# Editing a minibinder against a Paenibacillus sigma24 family protein

The target is a DNA-directed RNA polymerase specialized sigma24 family protein from Paenibacillus.

Target sequence: MNGVADRTIELLRPVEVLCYQVAYYLLGNAADAAAASEEALLAMYRKPCLKSLTEEELHRLAKDTAIRCSLSRAKAIKIEQDQSSLQRL

Starting binder: MDKKVYEALKRFVEKNSENADLYKEVLEYAYETGATKEEAIQLLMFVAEDIGEGAKEYLESYANQ

Backbone model:
Amino acid sequence: MNGVADRTIELLRPVEVLCYQVAYYLLGNAADAAAASEEALLAMYRKPCLKSLTEEELHRLAKDTAIRCSLSRAKAIKIEQDQSSLQRL
Amino acid sequence: MDKKVYEALKRFVEKNSENADLYKEVLEYAYETGATKEEAIQLLMFVAEDIGEGAKEYLESYANQ
Repeated sequence: MNGVADRTIELLRPVEVLCYQVAYYLLGNAADAAAASEEALLAMYRKPCLKSLTEEELHRLAKDTAIRCSLSRAKAIKIEQDQSSLQRL
Repeated sequence: MDKKVYEALKRFVEKNSENADLYKEVLEYAYETGATKEEAIQLLMFVAEDIGEGAKEYLESYANQ
């Protein structure tokens, strides 16, 4: 009767704030931070080995994933701004 | 920040972190957005857990050329 499953979502709950804080620090606004941190949590959820990680390893993975998603989003925003400027003139 | 500072911080990250490629991207972002030396060091201390708070003086030494 140990069938109450470990839930990947519950593993990710403690690092949800960390992902948001990292994204907010890099992107500077709530909407972009929410989007980037959500992308990071989804990327982690898909990883098959998540349950075998220690708390320290999970914390590092969450931080690194949030950084990657934030930088990717920041680059996409800059490209959109450049394209918008070119289209207006 | 000065380009020599930027390059020095990248060398520090390369020598001292297992995740150097990611942290070099963070430094590039800081450089392109016009961060000061002090801002870049604080950002690294925030994002790079394996460098740690105790490395602040060492980072400042690298950033000094």

All structures and binding outcomes here come from computation, and none has been measured.

## L43I, V47L and E49D

With L43I, V47L and E49D, the complex is predicted to be tighter than with the starting binder. In the binder's third helix, L47 keeps valine's contact with target I67 and also reaches V22, while I43 loosens against target Y25 and L26. In the following loop, D49 retains the salt bridge to target K63 and adds a hydrogen bond to H59. No single edit can claim the gain here, and all three go forward in the incumbent, the best design so far.

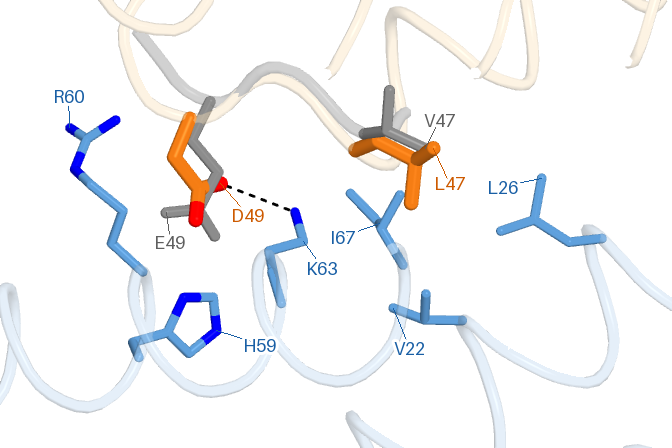
V47L and E49D, with old side chains in gray, new ones in orange and target residues, including V22, H59, K63 and I67, in blue. Here and below, any dashes link polar atoms that lie close in one sampled model; the text follows the consensus of the predictions, so the two can differ.

## L22F, Y29Q and D49K

Together, L22F, Y29Q and D49K sharply reduce predicted binding. In the incumbent's second helix, L22 sits against target D64, I67 and R68, and Y29 against target L26, L71 and A74. Altering both while reversing the charge beside target K63 may be too disruptive, but the mutant cannot be placed reliably enough to tell.

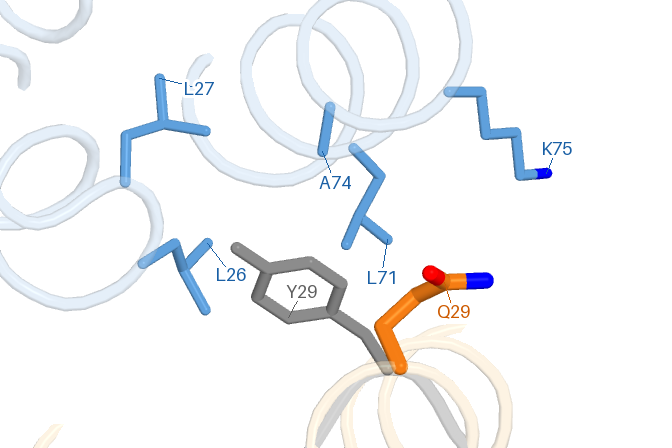
Y29Q, laid onto the earlier design's pose, near target L26, L71 and A74.

## N19K

The N19K mutant shows better predicted binding. This binder loop position trades a hydrogen bond to target D64 for packing and a salt bridge with the same residue. Pairing opposite charges there plausibly outweighs the changes at binder D49, which loses its bridge to target K63 and ends up near the like-charged D64. K19 joins the incumbent.

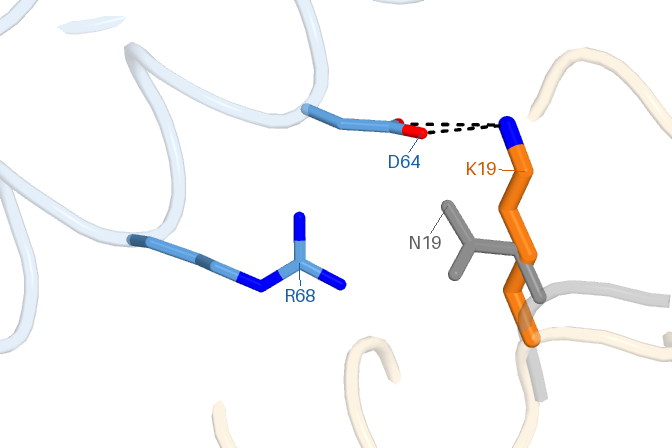
N19K beside target D64 and R68.

## K19A

For K19A, the computed verdict is greatly weakened binding. Alanine gives up the salt bridge and packing with target D64 and only grazes R60. Binder D49 and D50 gain bridges to target K63 and R60, respectively, but these apparently cannot replace the lysine's.

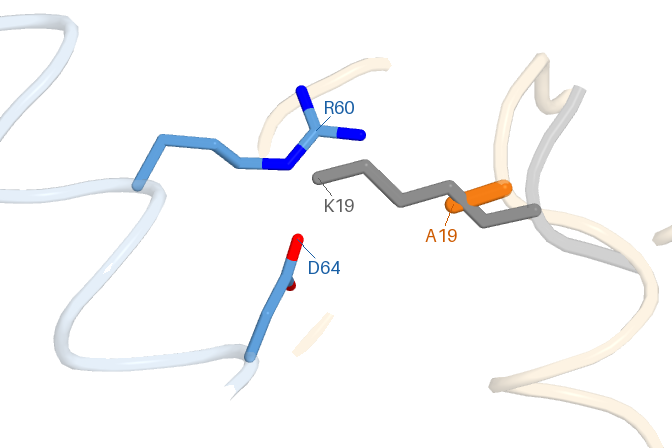
K19A with target R60 and D64.

## K19N, L47V and D49E

All told, restoring three starting residues with K19N, L47V and D49E is predicted to make binding much weaker. N19 offers target D64 only a hydrogen bond, and the shorter V47 keeps target I67 but loses V22 and L26. E49 recovers a salt bridge to target K63, seemingly too little compensation.

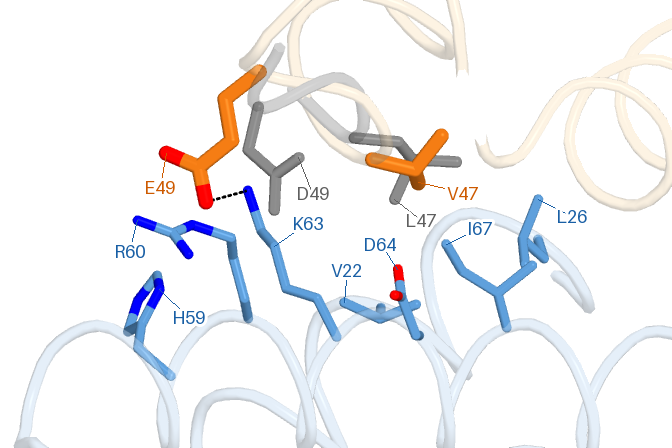
L47V and D49E among target V22, L26, R60, K63 and I67.

## K19R, E25M and L47M

With K19R, E25M and L47M, the modelled interface binds far worse. R19 still pairs with target D64 but brings its positive charge close to target R60. M47 keeps leucine's hydrophobic partners while losing a backbone hydrogen bond to target K63, and M25, in the second helix, settles against target L71. Repulsion or methionine's flexibility could be the cost, though these edits cannot be separated.

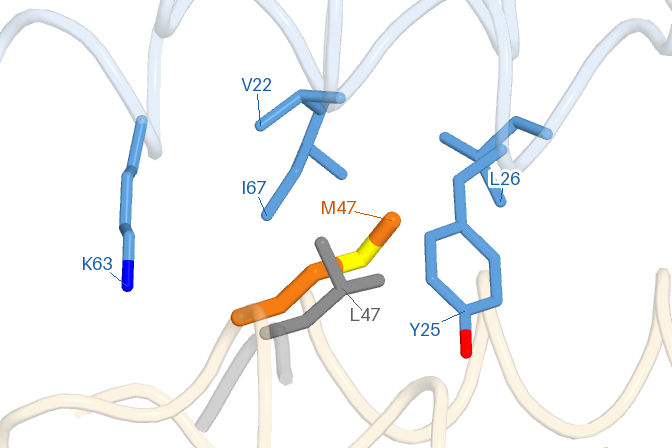
L47M facing target V22, L26, K63 and I67.

## L22R and F46R

The complex bearing L22R and F46R is expected to be much looser than the incumbent's. R22 gains a salt bridge to target D64 but lies near the positive R68. In the third helix, R46 keeps target Y25 while losing phenylalanine's contacts with Q21 and V22. Both sites probably suit hydrophobic side chains better.

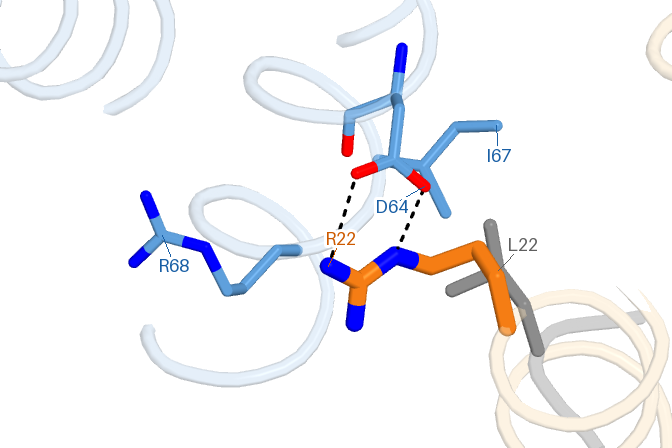
L22R beside target D64, I67 and R68.

## L22D

L22D cuts predicted binding steeply. Leucine rests on target D64, I67 and R68, whereas aspartate finds no lasting partner, and binder Y29 and L47 also lose hold of target L26. A short acid seems a poor match for the target's nonpolar I67 and acidic D64.

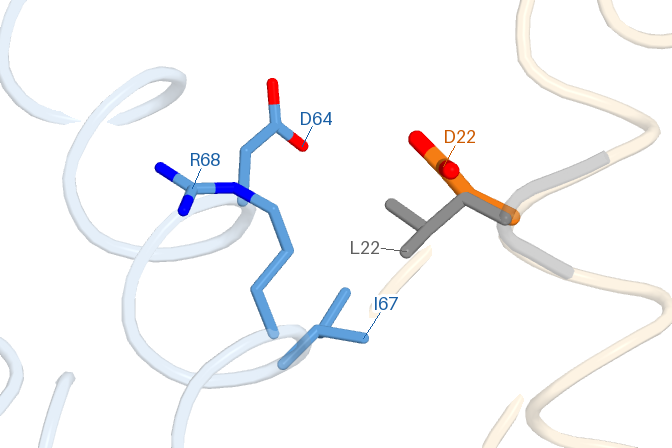
L22D with target D64, I67 and R68.

## K19I

The K19I mutant shows much poorer computed binding. Isoleucine makes no stable contact, and the salt bridge to target D64 disappears. As with alanine, binder D49 regains its bridge to target K63 without rescuing the design, suggesting that hydrophobic bulk cannot substitute for lysine's charge and reach.

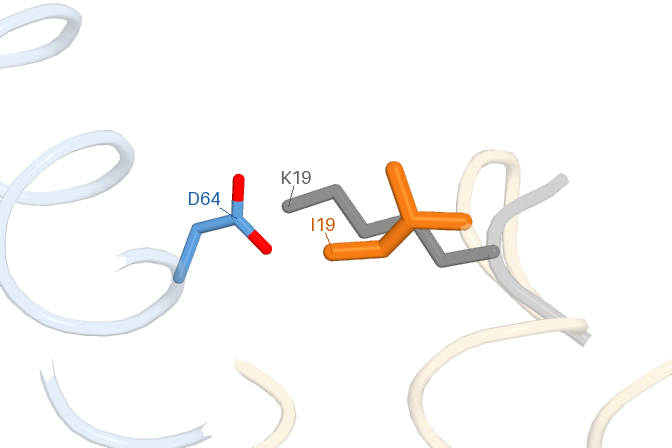
K19I and target D64.

## V26K

The prediction for V26K is severely weakened binding. This second-helix valine lightly brushes target L26, I67 and L71. Lysine may force a charge into those greasy surroundings, but the mutant has no dependable modelled arrangement to confirm it.

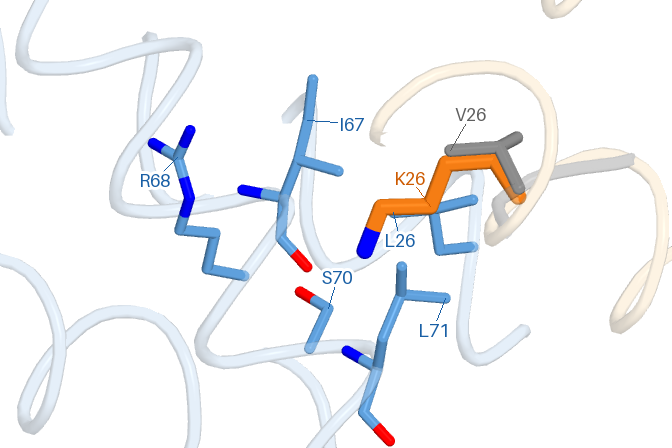
V26K, laid onto the earlier design's pose, near target L26, I67 and L71.

## Y29T

Overall, the Y29T mutant is predicted to bind far more weakly. Tyrosine spans target L26, L71 and A74 and hydrogen-bonds to the backbone of L26. Threonine keeps only L71. It also has a hydroxyl, but presumably lacks the length to deliver it and the ring to cover the patch.

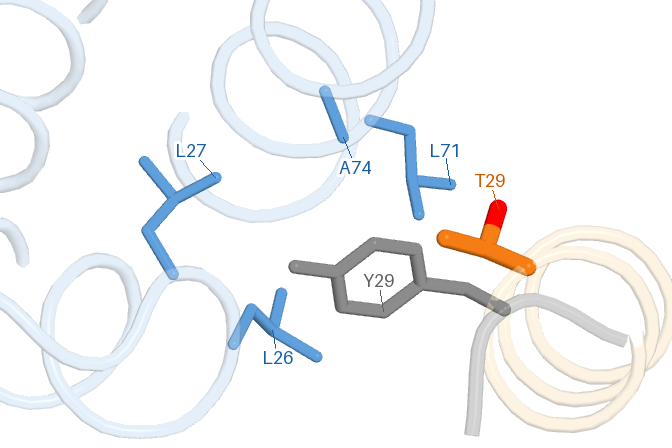
Y29T facing target L26, L71 and A74.

## A30L

For A30L, the modelled interface binds better. Neither side chain at this second-helix position touches the target consistently, and binder L47 even loses its contact with target L26, so the contacts do not explain the gain. The incumbent takes on L30.

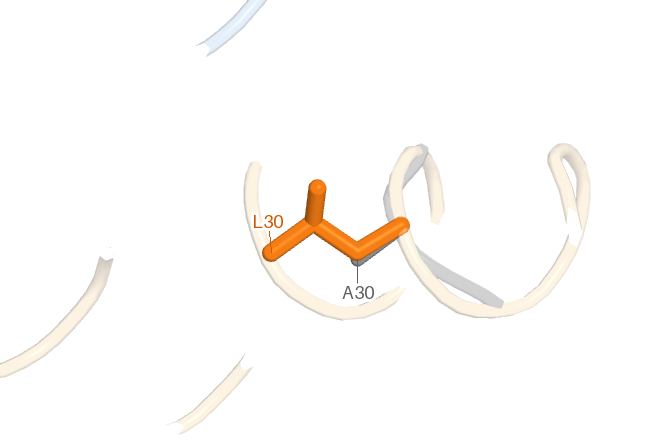
A30L, with no target residue close enough to draw.

## V26M and I43Y

With V26M and I43Y, the predicted complex is looser. Binder M26 turns a glancing touch on target L26 into packing. Y43 keeps isoleucine's contact with target Y25, hydrogen-bonds to its backbone and reaches L26 too. These added contacts leave the decline unexplained.

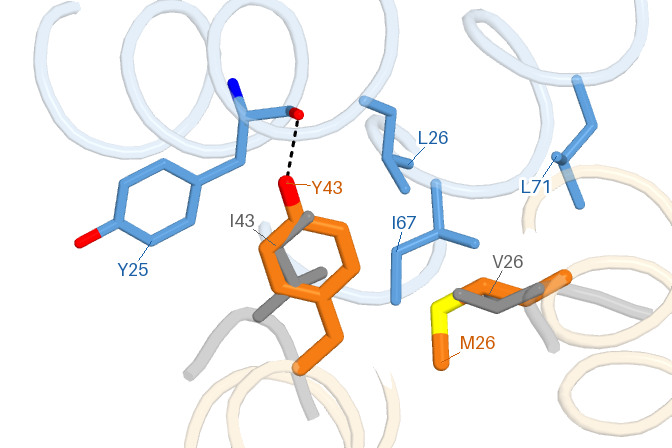
I43Y and V26M with target Y25, L26, I67 and L71.

## Q42M and D49N

The computed effect of Q42M and D49N is to reduce binding. In the third helix, M42 lies more firmly against target Y25 than glutamine does. N49 replaces the like-charge pairing with target D64 with a hydrogen bond and also bonds to R60. Both changes look helpful locally, so the contacts offer no clear cause.

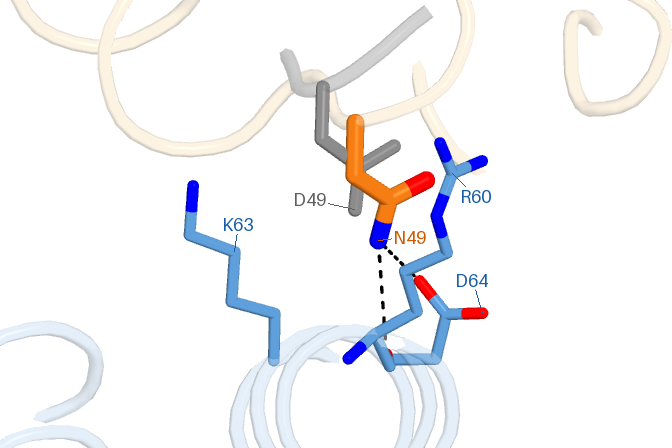
D49N among target R60, K63 and D64.

## D49E

The D49E mutant shows poorer predicted binding. The longer acid leaves target R60 and the vicinity of D64 for a salt bridge with K63 and a hydrogen bond to H59. That looks attractive, yet this lone edit favors aspartate, perhaps because it fits the binder's loop better.

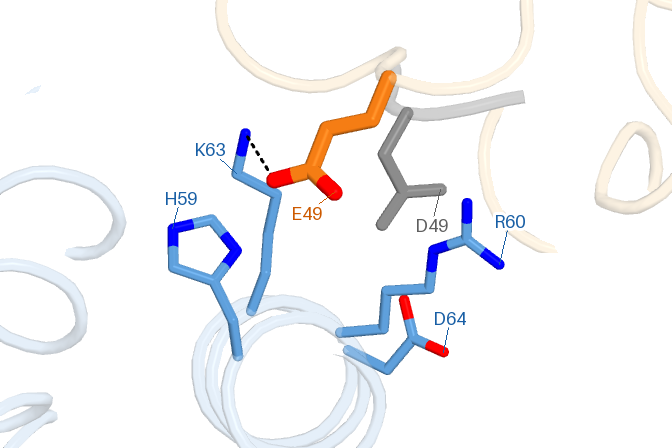
D49E with target H59, R60, K63 and D64.

## E39R and I43L

For E39R with I43L, the computed verdict is improved binding. In the third helix, E39 has no lasting target contact, but arginine hydrogen-bonds to the backbone of target Y25 and L26. Its long side chain can donate hydrogen bonds, which glutamate's cannot. L43 meanwhile extends its packing from target Y25 to L26. Either edit could be responsible, and both enter the incumbent.

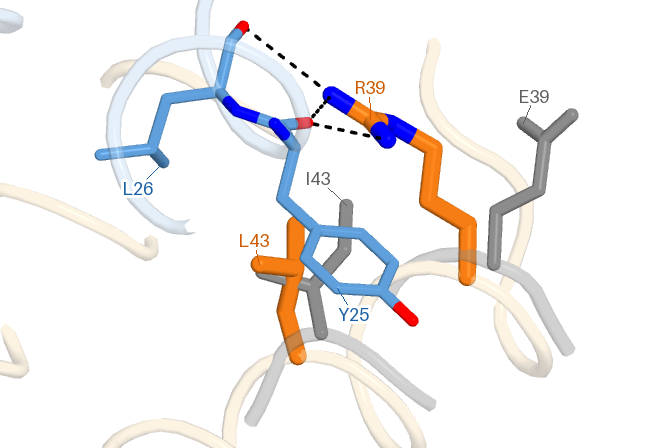
I43L and E39R beside target Y25 and L26.

## E25Y and D49Q

Taken together, E25Y and D49Q are expected to make binding much weaker. The new tyrosine engages target L71 and K75, which glutamate only skims. However, Q49 shifts from target R60 to K63, and binder R39 loses its hydrogen bond to target L26. Those changes may outweigh the added packing.

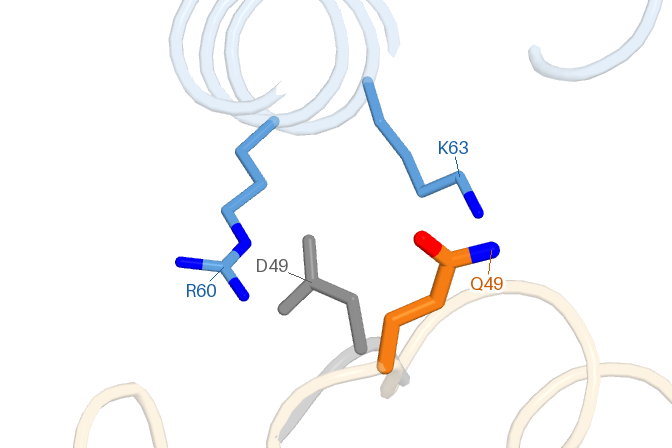
D49Q with target R60 and K63.

## L47V and I51E

With L47V and I51E, the modelled interface binds far worse. Valine again touches target I67 but falls short of V22. Binder loop position 51 has no persistent target contact before or after. Lost packing is a plausible cause, although the new charge could also matter.

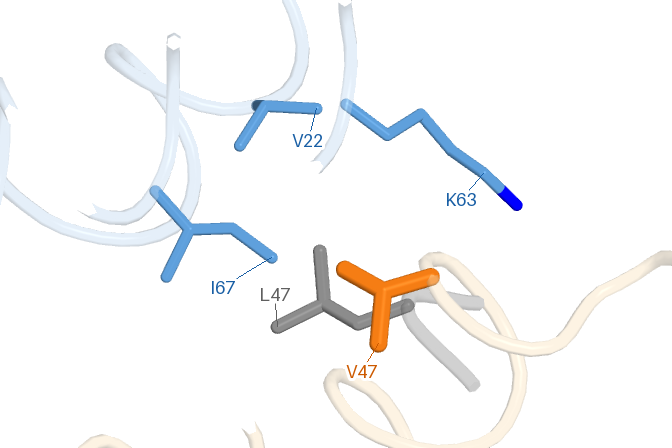
L47V facing target V22, K63 and I67.

## The resulting design: N19K, A30L, E39R, V47L and E49D

The best design is the incumbent left by E39R and I43L, which returns position 43 to its starting leucine. It is predicted to bind far better than the starting binder, with a confidently modelled interface.

Final sequence: MDKKVYEALKRFVEKNSEKADLYKEVLEYLYETGATKERAIQLLMFLADDIGEGAKEYLESYANQ

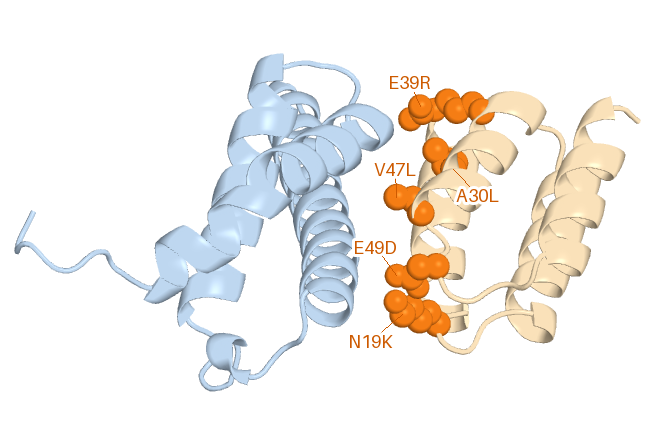
The whole final complex, with the target in pale blue, the binder in pale orange and side chains that differ from the start as orange spheres.

## What this target wants from a binder

The predictions favor a hydrophobic center. Binder L22 covers target I67 and its neighbors, while Y29 spans target L26, L71 and A74 and adds a hydrogen bond to the target backbone. Binder L43, F46 and L47 cover target V22, Y25, L26 and I67, with leucine at 47 reaching farther than valine.

Around that center, they favor lysine at binder position 19 to pair with target D64, and aspartate over glutamate at 49. Binder R39, which bonds to the target backbone, is favored in combination with L43. Leucine at 30 helps without any steady target contact.

The predictions argue against charges at binder positions 22 and 26, shrinking Y29 to threonine, and nonpolar replacements for K19. They also warn against collecting contacts for their own sake: several mutants gain packing, hydrogen bonds or a salt bridge to target K63 and are still predicted to bind worse.